Student: The target is an ABM domain-containing protein from an Acidimicrobiaceae bacterium: MTKKIRFWAEYDVKPGCIDQLREVVQQQSRWAEDGEPGSLAMNWYLSPDGSRLYTFATEEDMDATWFHSKRWSENPFAEPFGELVETRRMCMYGPIDDKYKELMSKAGIEIEYFEWLTGFDRQTN

The starting binder is a nanobody, numbered sequentially along its chain: EVQLVESGGGLVQPGGSLRLSCVGSGRGISNYIRGWYRQAPGQEPEFLARINASGNAEYADSVKGRFTISRDLAKSTVYLQMDYLKPEDTAVYYCNAENLFTETTAWGQGTQVTVSS

Structure prediction before any mutation:
């Protein structure tokens, strides 16, 4: 059983916003990379026509997940990002504790949760 | 750091209505739980209403049915519609913003509501 927590989200991109979107998403990614050592990966993917945006991220464990969530609750790019997209779906995968789920629900953040079934991560050196 | 500014208070006769506004600014304000409290002189603050990031509202029993919380996400503004006002509703009304992840709370400066015949 892996301790890693994975996050996936799907967004619709508002028309005419691709250049602004690229800039804001690059800023968010850098901000996370510079300040979140437990966030092992954060990658953003854009559909060829620029109308859909996806993110896949990996936290090393639940402590890293809490650190990320606390930090991102005051993300300076959240409002600029929110002007460019509509959130369609957010999912989390792995052994997510009930306290975290309850807090997300109280905050009004809708997430679908999935338990780990099986798999592997190759070690990176 | 979030900042909050209330407006819309004033003098109103019993049975009247007022709408309070709370304009918010600052990092992550859209993810904060926004609420309204009131405080009469010499009393503890009283919770009135709150609204979370998905728009779900919660009310104190003392104001349920008379007060309505709402929001305008584009303006980062939260409203409190107060109907059928009574003299006992006289107080300073405060809005707040709560970040459940950092366990921090920001408050506005307050706006006076006076209900007098």
């Amino acid at each position: 059983m892996t301790k890693k927590i994975r996050f996936w989200a799907e967004y619709d991109v508002k028309p005419g916003c691709i250049d602004q979107l690229r800039e804001v998403v690059q800023q968010q990614s850098r901000w996370a990379e510079d300040g979140e050592p437990g966030s092992l990966a954060m990658n953003w993917y854009l559909s060829p026509d620029g109308s859909r945006l996806y993110t896949f991220a990996t936290e090393e464990d639940m402590d890293a997940t809490w650190f990320h969530s606390k930090r991102w609750s005051e993300n300076p790019f959240a409002e600029p990002f929110g002007e460019l997209v509509e959130t369609r779906r957010m999912c989390m995968y792995g052994p997510i504790d009930d306290k975290y789920k309850e807090l997300m629900s109280k905050a009004g953040i809708e997430i679908e949760y999935f338990e780990w079934l099986t798999g592997f991560d190759r070690q990176t050196n | 750091e979030v900042q909050l500014v209330e407006s819309g208070g004033g003098l109103v006769q019993p049975g009247g209505s007022l709408r309070l506004s709370c304009v918010g600014s600052g990092r992550g304000i859209s993810n904060y739980i926004r609420g309204w409290y009131r405080q009469a002189p010499g009393q503890e603050p009283e919770f009135l209403a709150r609204i979370n990031a998905s728009g779900n509202a919660e009310y104190a029993d003392s104001v349920k049915g008379r007060f309505t919380i709402s929001r305008d996400l584009a303006k980062s503004t939260v409203y409190l519609q107060m109907d059928y006002l009574k003299p006992e509703d006289t107080a300073v009304y405060y809005c707040n913003a709560e970040n459940l992840f950092t366990e921090t709370t920001a408050w506005g400066q307050g706006t006076q509501v006076t209900v007098s015949s």

Tutor: Every structure and every effect on binding here is a computational prediction, not a measurement.

Student: Does changing the binder's arginine 27 to asparagine, glycine 28 to asparagine and serine 54 to alanine cost us anything in binding?

Tutor: No, it gains predicted binding, and all three substitutions carry forward. In CDR1, Arg27 lay against the target's Glu74 and Pro76, while Asn27 hydrogen-bonds to the Glu74 backbone. Asn28 bonds to the target's Ser73 backbone, where Gly28 used its own backbone to reach Glu79. The binder's Ile29 and Ser30 lose their bonds to Glu79, and its Ile33 gains contact with the target's Lys106. In CDR2, Ala54 meets the target's Gly108 just as serine did. No one substitution can take the credit.

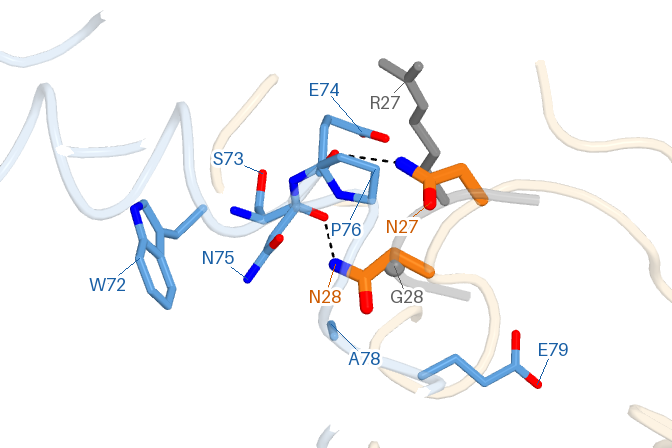
Binder arginine 27 and glycine 28 to asparagine near target Ser73, Glu74 and Glu79, with old side chains gray, new ones orange and target residues blue. Each close-up shows one of several predicted models, with close polar atoms joined by dashes; the text follows the consensus of the predictions, so the two can differ.

Student: Would asparagine 99 to lysine hurt the binder's grip?

Tutor: Yes, predicted binding weakens sharply. Asn99, in CDR3, hydrogen-bonds to the target's helical Ser73, and with lysine the complex has no reliable placement. A long, charged side chain probably cannot stand in for the short amide.

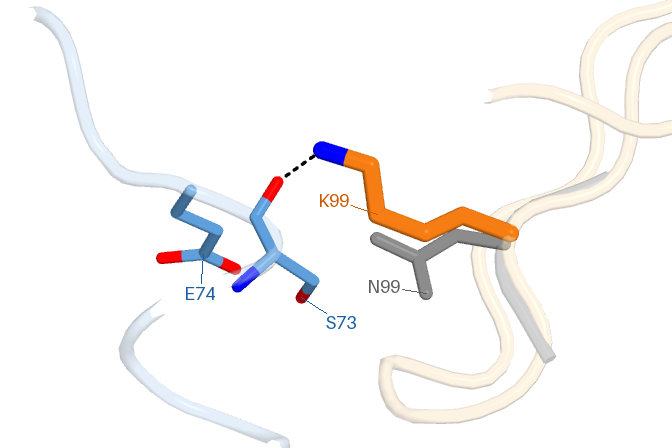
Binder asparagine 99 to lysine, with target Ser73 and Glu74.

Student: Does the threonine 102 to tyrosine variant retain less affinity than the best design so far?

Tutor: Yes, it is predicted to retain much less. Thr102 in CDR3 rests against the target's Lys70 and Glu74. Tyrosine keeps both and adds a hydrogen bond to the Lys70 backbone, so the contacts do not explain the loss.

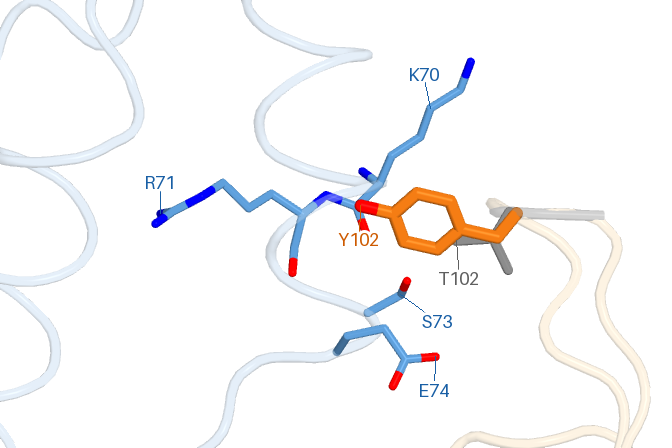
Binder threonine 102 to tyrosine, with target Lys70, Arg71 and Glu74.

Student: Would you expect asparagine 99 to histidine, phenylalanine 101 to glutamate and threonine 102 to tyrosine to help engage the target?

Tutor: No, they are predicted to hinder engagement badly, leaving no dependable pose. Phe101 in CDR3 covered the target's Ser69, Lys70, Ser73, Leu103, Met104 and Ile109, a partly greasy patch that probably suits a carboxylate poorly. But Asn99 is replaced too, and Tyr102 was harmful alone, so the blame cannot be divided.

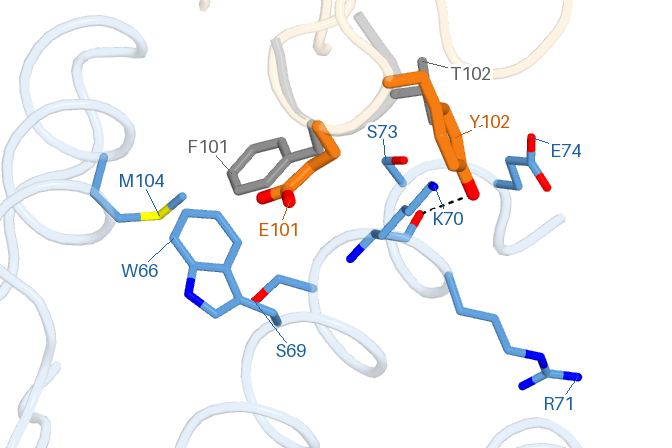
Binder phenylalanine 101 to glutamate and threonine 102 to tyrosine, with target Trp66, Lys70, Glu74 and Met104.

Student: With asparagine 52 to glycine and asparagine 99 to histidine, is the binder a weaker or stronger partner?

Tutor: Far weaker, the prediction suggests, and it finds no convincing position on the target. Asn52 in CDR2 hydrogen-bonded to the target's Lys106 backbone and lay against Ala107 and Gly108, at the end of a helix. Glycine has no side chain to do that, and the amide that held Ser73 is gone too. Either loss could be responsible.

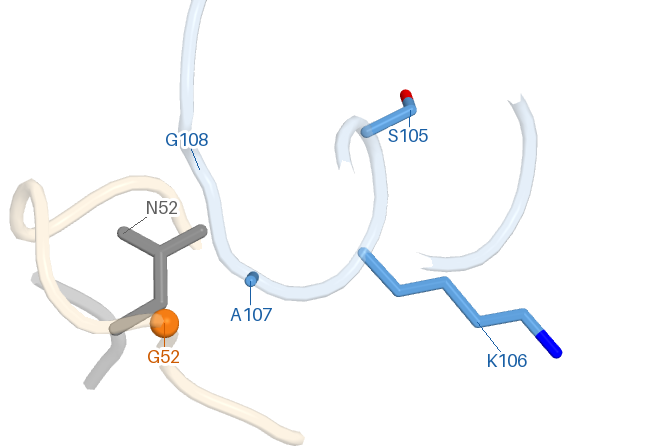
Binder asparagine 52 to glycine, with target Lys106, Ala107 and Gly108.

Student: Do asparagine 31 to methionine and phenylalanine 101 to leucine cost us any binding?

Tutor: No, predicted binding improves, and this becomes the best design so far. Asn31 in CDR1 had no stable contact, whereas Met31 reaches the target's Ile109. Leu101 gives up Ile109, keeps phenylalanine's other partners and adds the target's Trp66. The two nonpolar side chains may share the patch better than one ring covered it, though this round cannot separate them.

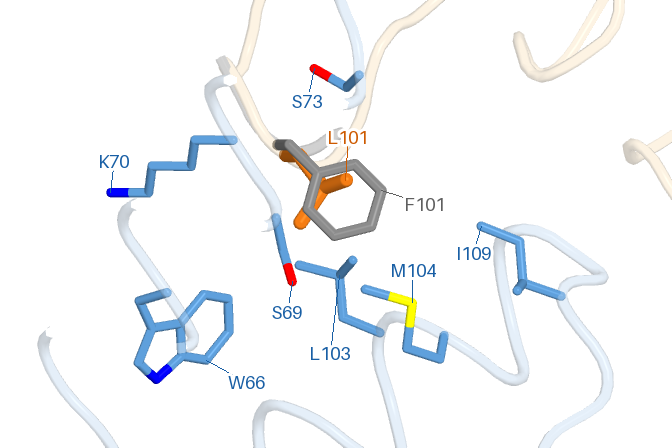
Binder phenylalanine 101 to leucine, with target Trp66, Leu103, Met104 and Ile109.

Student: Would changing the binder's glutamate 103 to glycine hurt its grip?

Tutor: No, predicted binding holds about steady, and the substitution is not kept. Neither residue at this CDR3 position contacts the target consistently. Elsewhere, the binder's Tyr32 and Asn99 gain hydrogen bonds to the target's Glu74, while Ile33 and Leu101 shed some packing, with no clear net effect.

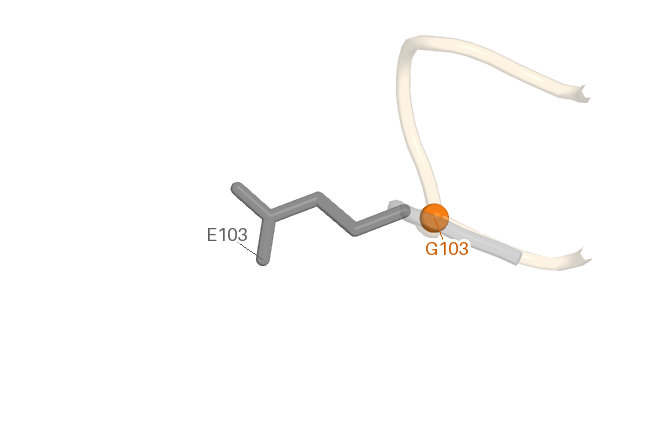
Binder glutamate 103 to glycine, with no target residue close enough to draw.

Student: Does the leucine 101 to arginine variant retain less affinity?

Tutor: Yes, it retains less in the prediction. Arginine reaches most of leucine's partners but loses the target's Trp66. Phenylalanine also lacked that contact, so the charge may matter as well: it sits near the target's positive Lys70 and nonpolar Leu103 and Met104.

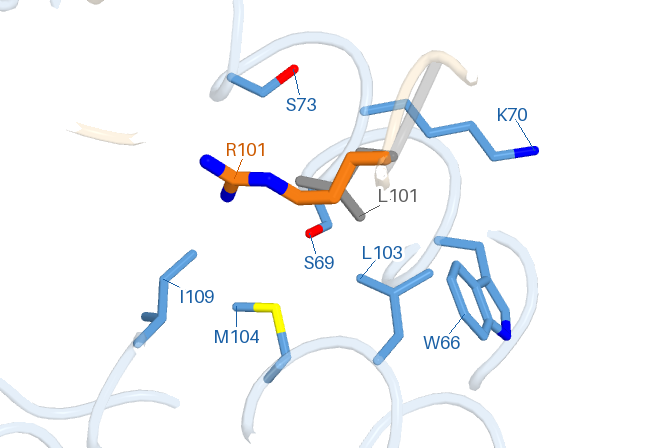
Binder leucine 101 to arginine, with target Trp66, Lys70, Leu103 and Met104.

Student: Would you expect isoleucine 29 to valine, asparagine 52 to proline and alanine 53 to leucine to help engagement?

Tutor: No, predicted engagement suffers greatly, and no trustworthy pose emerges. Ile29 only grazed the target's Glu79, but Asn52 bonded to the Lys106 backbone, and Ala53 paired backbone to backbone with the target's Ala107. Proline's rigidity or leucine's bulk could spoil that close CDR2 fit, though neither is tried alone.

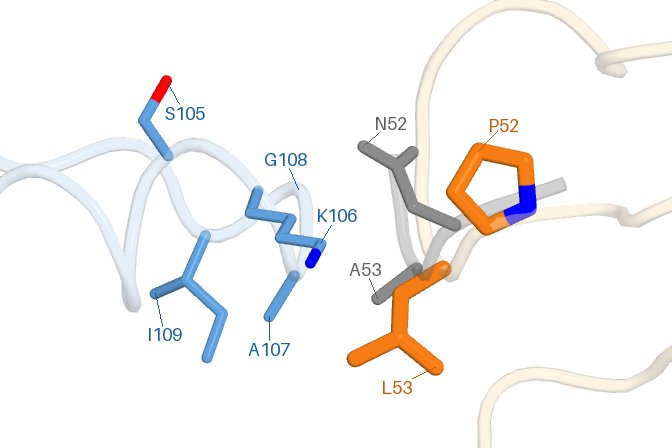
Binder asparagine 52 to proline and alanine 53 to leucine, with target Lys106, Ala107 and Gly108.

Student: Is the asparagine 28 to glycine variant a weaker or stronger partner?

Tutor: Stronger, it appears from the prediction, so Gly28 carries forward. The asparagine's contacts with the target's Ser73 and Ala78 disappear, while the backbone bond to Glu79 stays. The binder's Ser30 regains its own bond to Glu79, and Asn27 trades backbone hydrogen bonds for packing against the target's Glu74 and Pro76. Glycine's flexibility may let CDR1 settle better here.

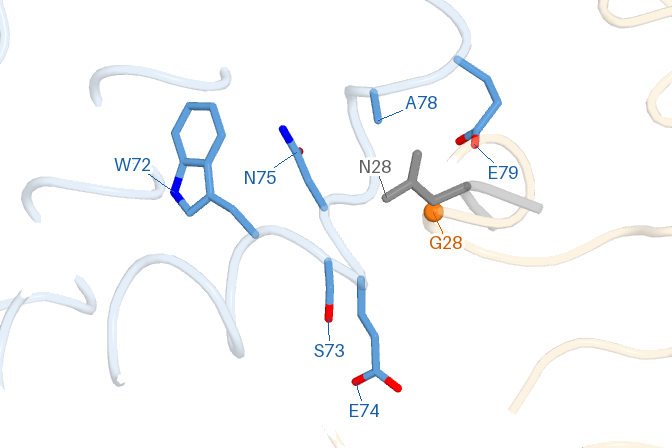
Binder asparagine 28 to glycine, with target Ser73, Ala78 and Glu79.

Student: Does leucine 101 to alanine cost us anything?

Tutor: Yes, some predicted binding is lost. Leucine spanned the target's patch from Trp66 to Met104, but alanine touches only Lys70. Together with the arginine result, this suggests that the position needs both size and nonpolar character.

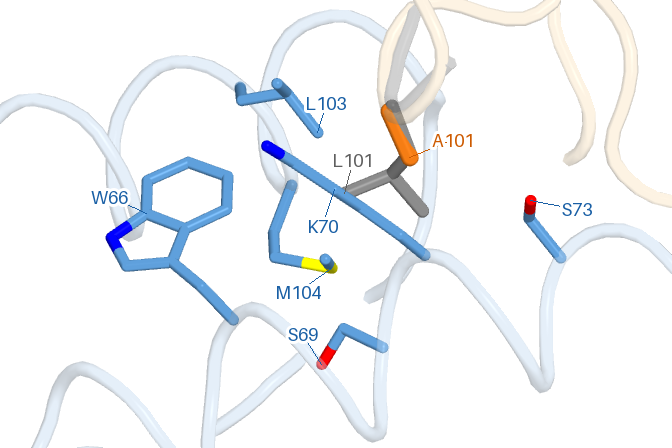
Binder leucine 101 to alanine, with target Trp66, Lys70, Leu103 and Met104.

Student: Would isoleucine 29 to leucine with leucine 101 to phenylalanine hurt the grip?

Tutor: No, binding is expected to stay about level, and the pair is not adopted. Leu29 keeps the backbone bond to the target's Glu79 but no longer lies against it, and the binder's Ser30 loses a hydrogen bond there. Phe101 exchanges the target's Trp66 for Ile109. Either large nonpolar residue seems workable at 101, unless the two substitutions offset each other.

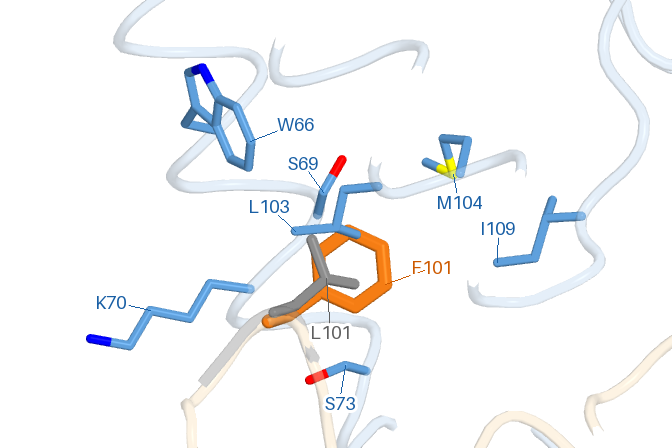
Binder leucine 101 to phenylalanine, with target Trp66, Met104 and Ile109.

Student: With glycine 28 to asparagine and isoleucine 29 to leucine, does the binder retain less affinity?

Tutor: No, it is predicted to hold more, and both substitutions are kept. Positions 28 and 29 give up their bonds to the target's Glu79, as does Ser30, and the binder's Gly26 takes over. Asn28 hydrogen-bonds to the backbones of the target's Trp72 and Ser73 and nestles against Ala78. In CDR2, Ala54 gains a backbone bond to the target's Gly108. Leu29 has no lasting contact, yet beside Ile29 glycine did better than asparagine, so leucine may help indirectly by shaping the loop.

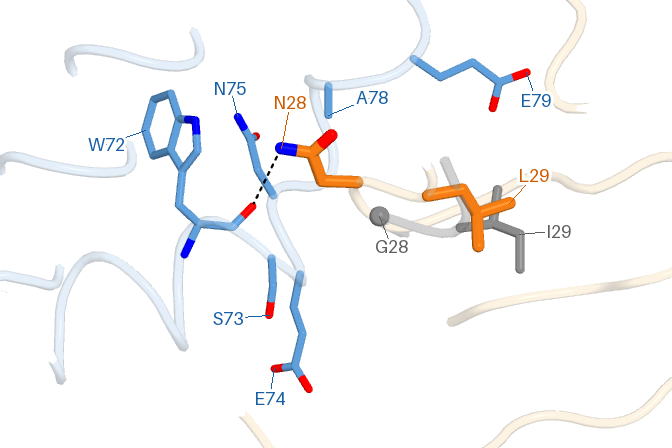
Binder glycine 28 to asparagine and isoleucine 29 to leucine, with target Trp72, Ser73, Ala78 and Glu79.

Student: Would you expect asparagine 52 to leucine and leucine 100 to aspartate to help?

Tutor: No, the prediction has them hindering engagement severely. Leu52 cannot make asparagine's hydrogen bond and merely brushes the target's Lys106. Leu100 in CDR3 lay along the target's Leu103, Lys106 and Ala107, and aspartate keeps only Leu103. Both probably loosen the hold on that helix, in unknown shares.

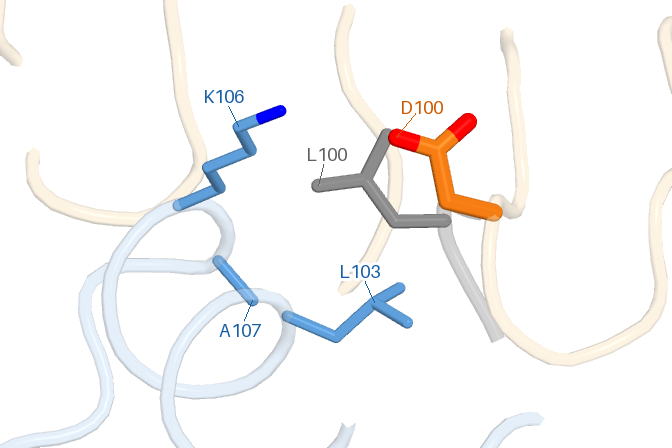
Binder leucine 100 to aspartate, with target Leu103, Lys106 and Ala107.

Student: Do asparagine 27 to glycine, asparagine 52 to methionine and leucine 100 to lysine make a weaker or stronger partner?

Tutor: Much weaker, by the prediction. Gly27 only skims the target's Glu74, which asparagine rested on. Met52 loses the bond to the Lys106 backbone, and Lys100 keeps only the target's Ala107. The binder's Gly26 and Asn28 also lose bonds to Glu79 and Trp72. With all three loops altered, no single cause stands out.

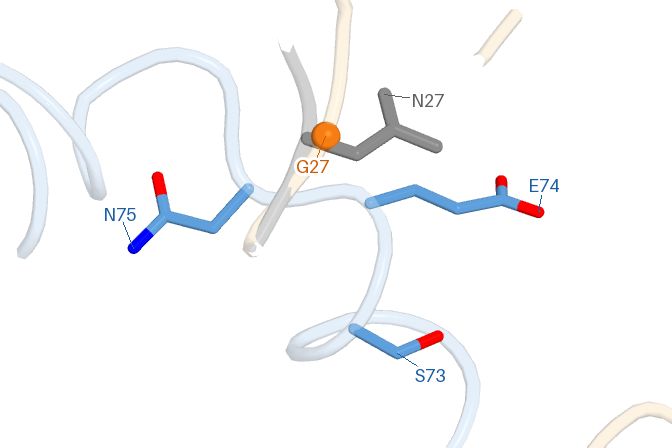
Binder asparagine 27 to glycine, with target Ser73, Glu74 and Asn75.

Student: Does threonine 102 to leucine cost us any binding?

Tutor: No cost; predicted binding roughly holds, and threonine stays. Thr102 now touches only the target's Lys70, and leucine adds Glu74 without clear benefit. Given the tyrosine result, this spot may accept a medium side chain but not a large ring.

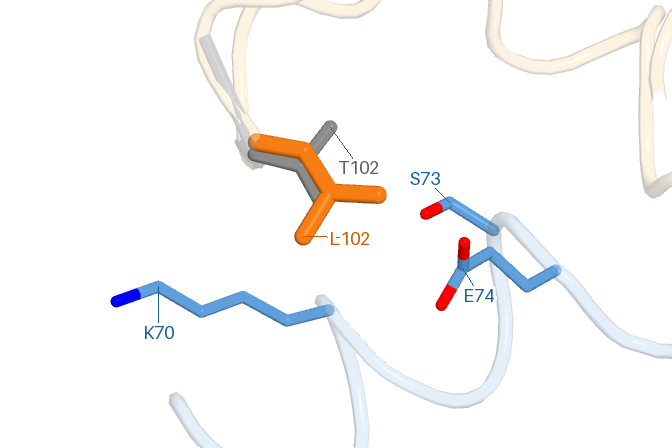
Binder threonine 102 to leucine, with target Lys70, Ser73 and Glu74.

Student: Would asparagine 99 to isoleucine and leucine 100 to proline hurt the grip?

Tutor: Yes, predicted binding drops steeply, with no credible docked arrangement. Isoleucine has no side-chain group to bond to the target's Ser73. Proline removes the leucine that covered Leu103, Lys106 and Ala107, and may bend CDR3. Either could be enough.

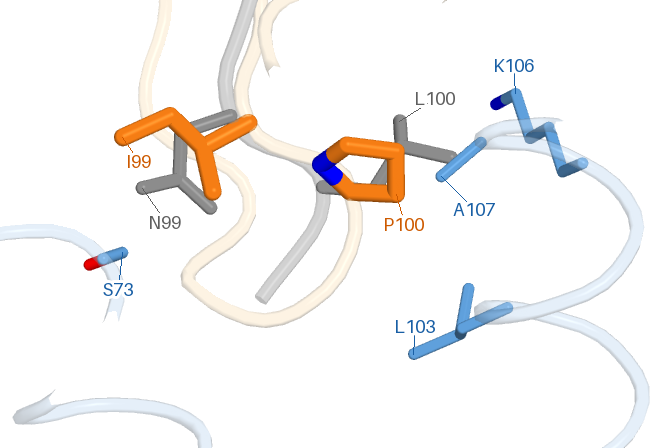
Binder asparagine 99 to isoleucine and leucine 100 to proline, with target Ser73, Leu103 and Ala107.

Student: With glycine 26 to tryptophan and leucine 100 to tyrosine, does the binder retain less affinity?

Tutor: Yes, far less is predicted. Trp26 loses glycine's backbone bond to the target's Glu79 and finds no steady partner. Tyr100 moves off the target's Leu103 and Lys106, keeping Ala107 and adding Ile109. The binder's Met31 loses Ile109, and Asn52 loses its hydrogen bond. A new salt bridge from the binder's Glu103 to the target's Lys99 does not compensate. One or both bulky rings probably disturb the fit.

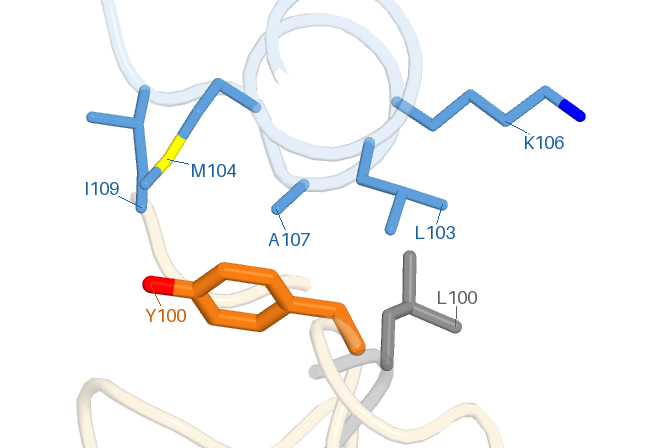
Binder leucine 100 to tyrosine, with target Leu103, Lys106, Ala107 and Ile109.

Student: Which design is best overall?

Tutor: The one carrying Asn27, Asn28, Leu29, Met31, Ala54 and Leu101. Its modelled interface is confident, and it is predicted to bind far better than the start.

Its sequence is: EVQLVESGGGLVQPGGSLRLSCVGSGNNLSMYIRGWYRQAPGQEPEFLARINAAGNAEYADSVKGRFTISRDLAKSTVYLQMDYLKPEDTAVYYCNAENLLTETTAWGQGTQVTVSS

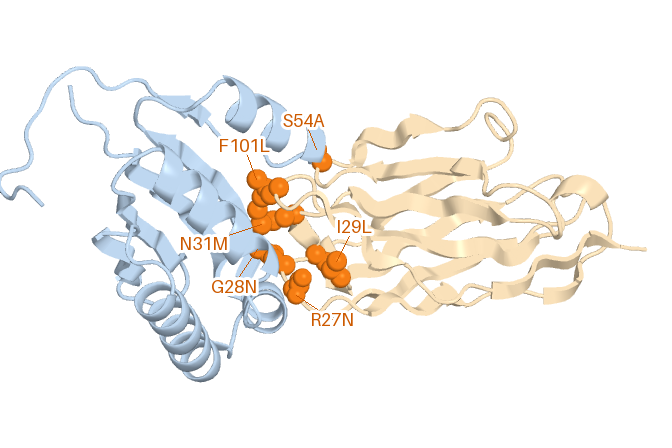
The whole final complex, with the target pale blue, the binder pale orange and side chains that differ from the start as orange spheres.

Student: What does this target want from a binder?

Tutor: The predictions favor nonpolar packing across two helices, flanked by hydrogen bonds. In CDR3, they favor a sizeable nonpolar residue at 101, leucine or perhaps phenylalanine, facing the target's Lys70, Leu103 and Met104. They also favor Asn99 bonded to the target's Ser73, and Leu100 along the helix ending at Ala107.

In CDR2, they favor Asn52 with alanines at 53 and 54, bonding to the target's backbone from Lys106 to Gly108. In CDR1, they favor Met31 against the target's Ile109, Asn28 paired with Leu29 to reach the Trp72 and Ser73 backbones, and a backbone bond to Glu79, supplied here by Gly26.

They disfavor lysine at the binder's 99, arginine or alanine at 101, and tyrosine at 102. Every variant replacing Asn52 or Leu100 also fares far worse, though always alongside other substitutions.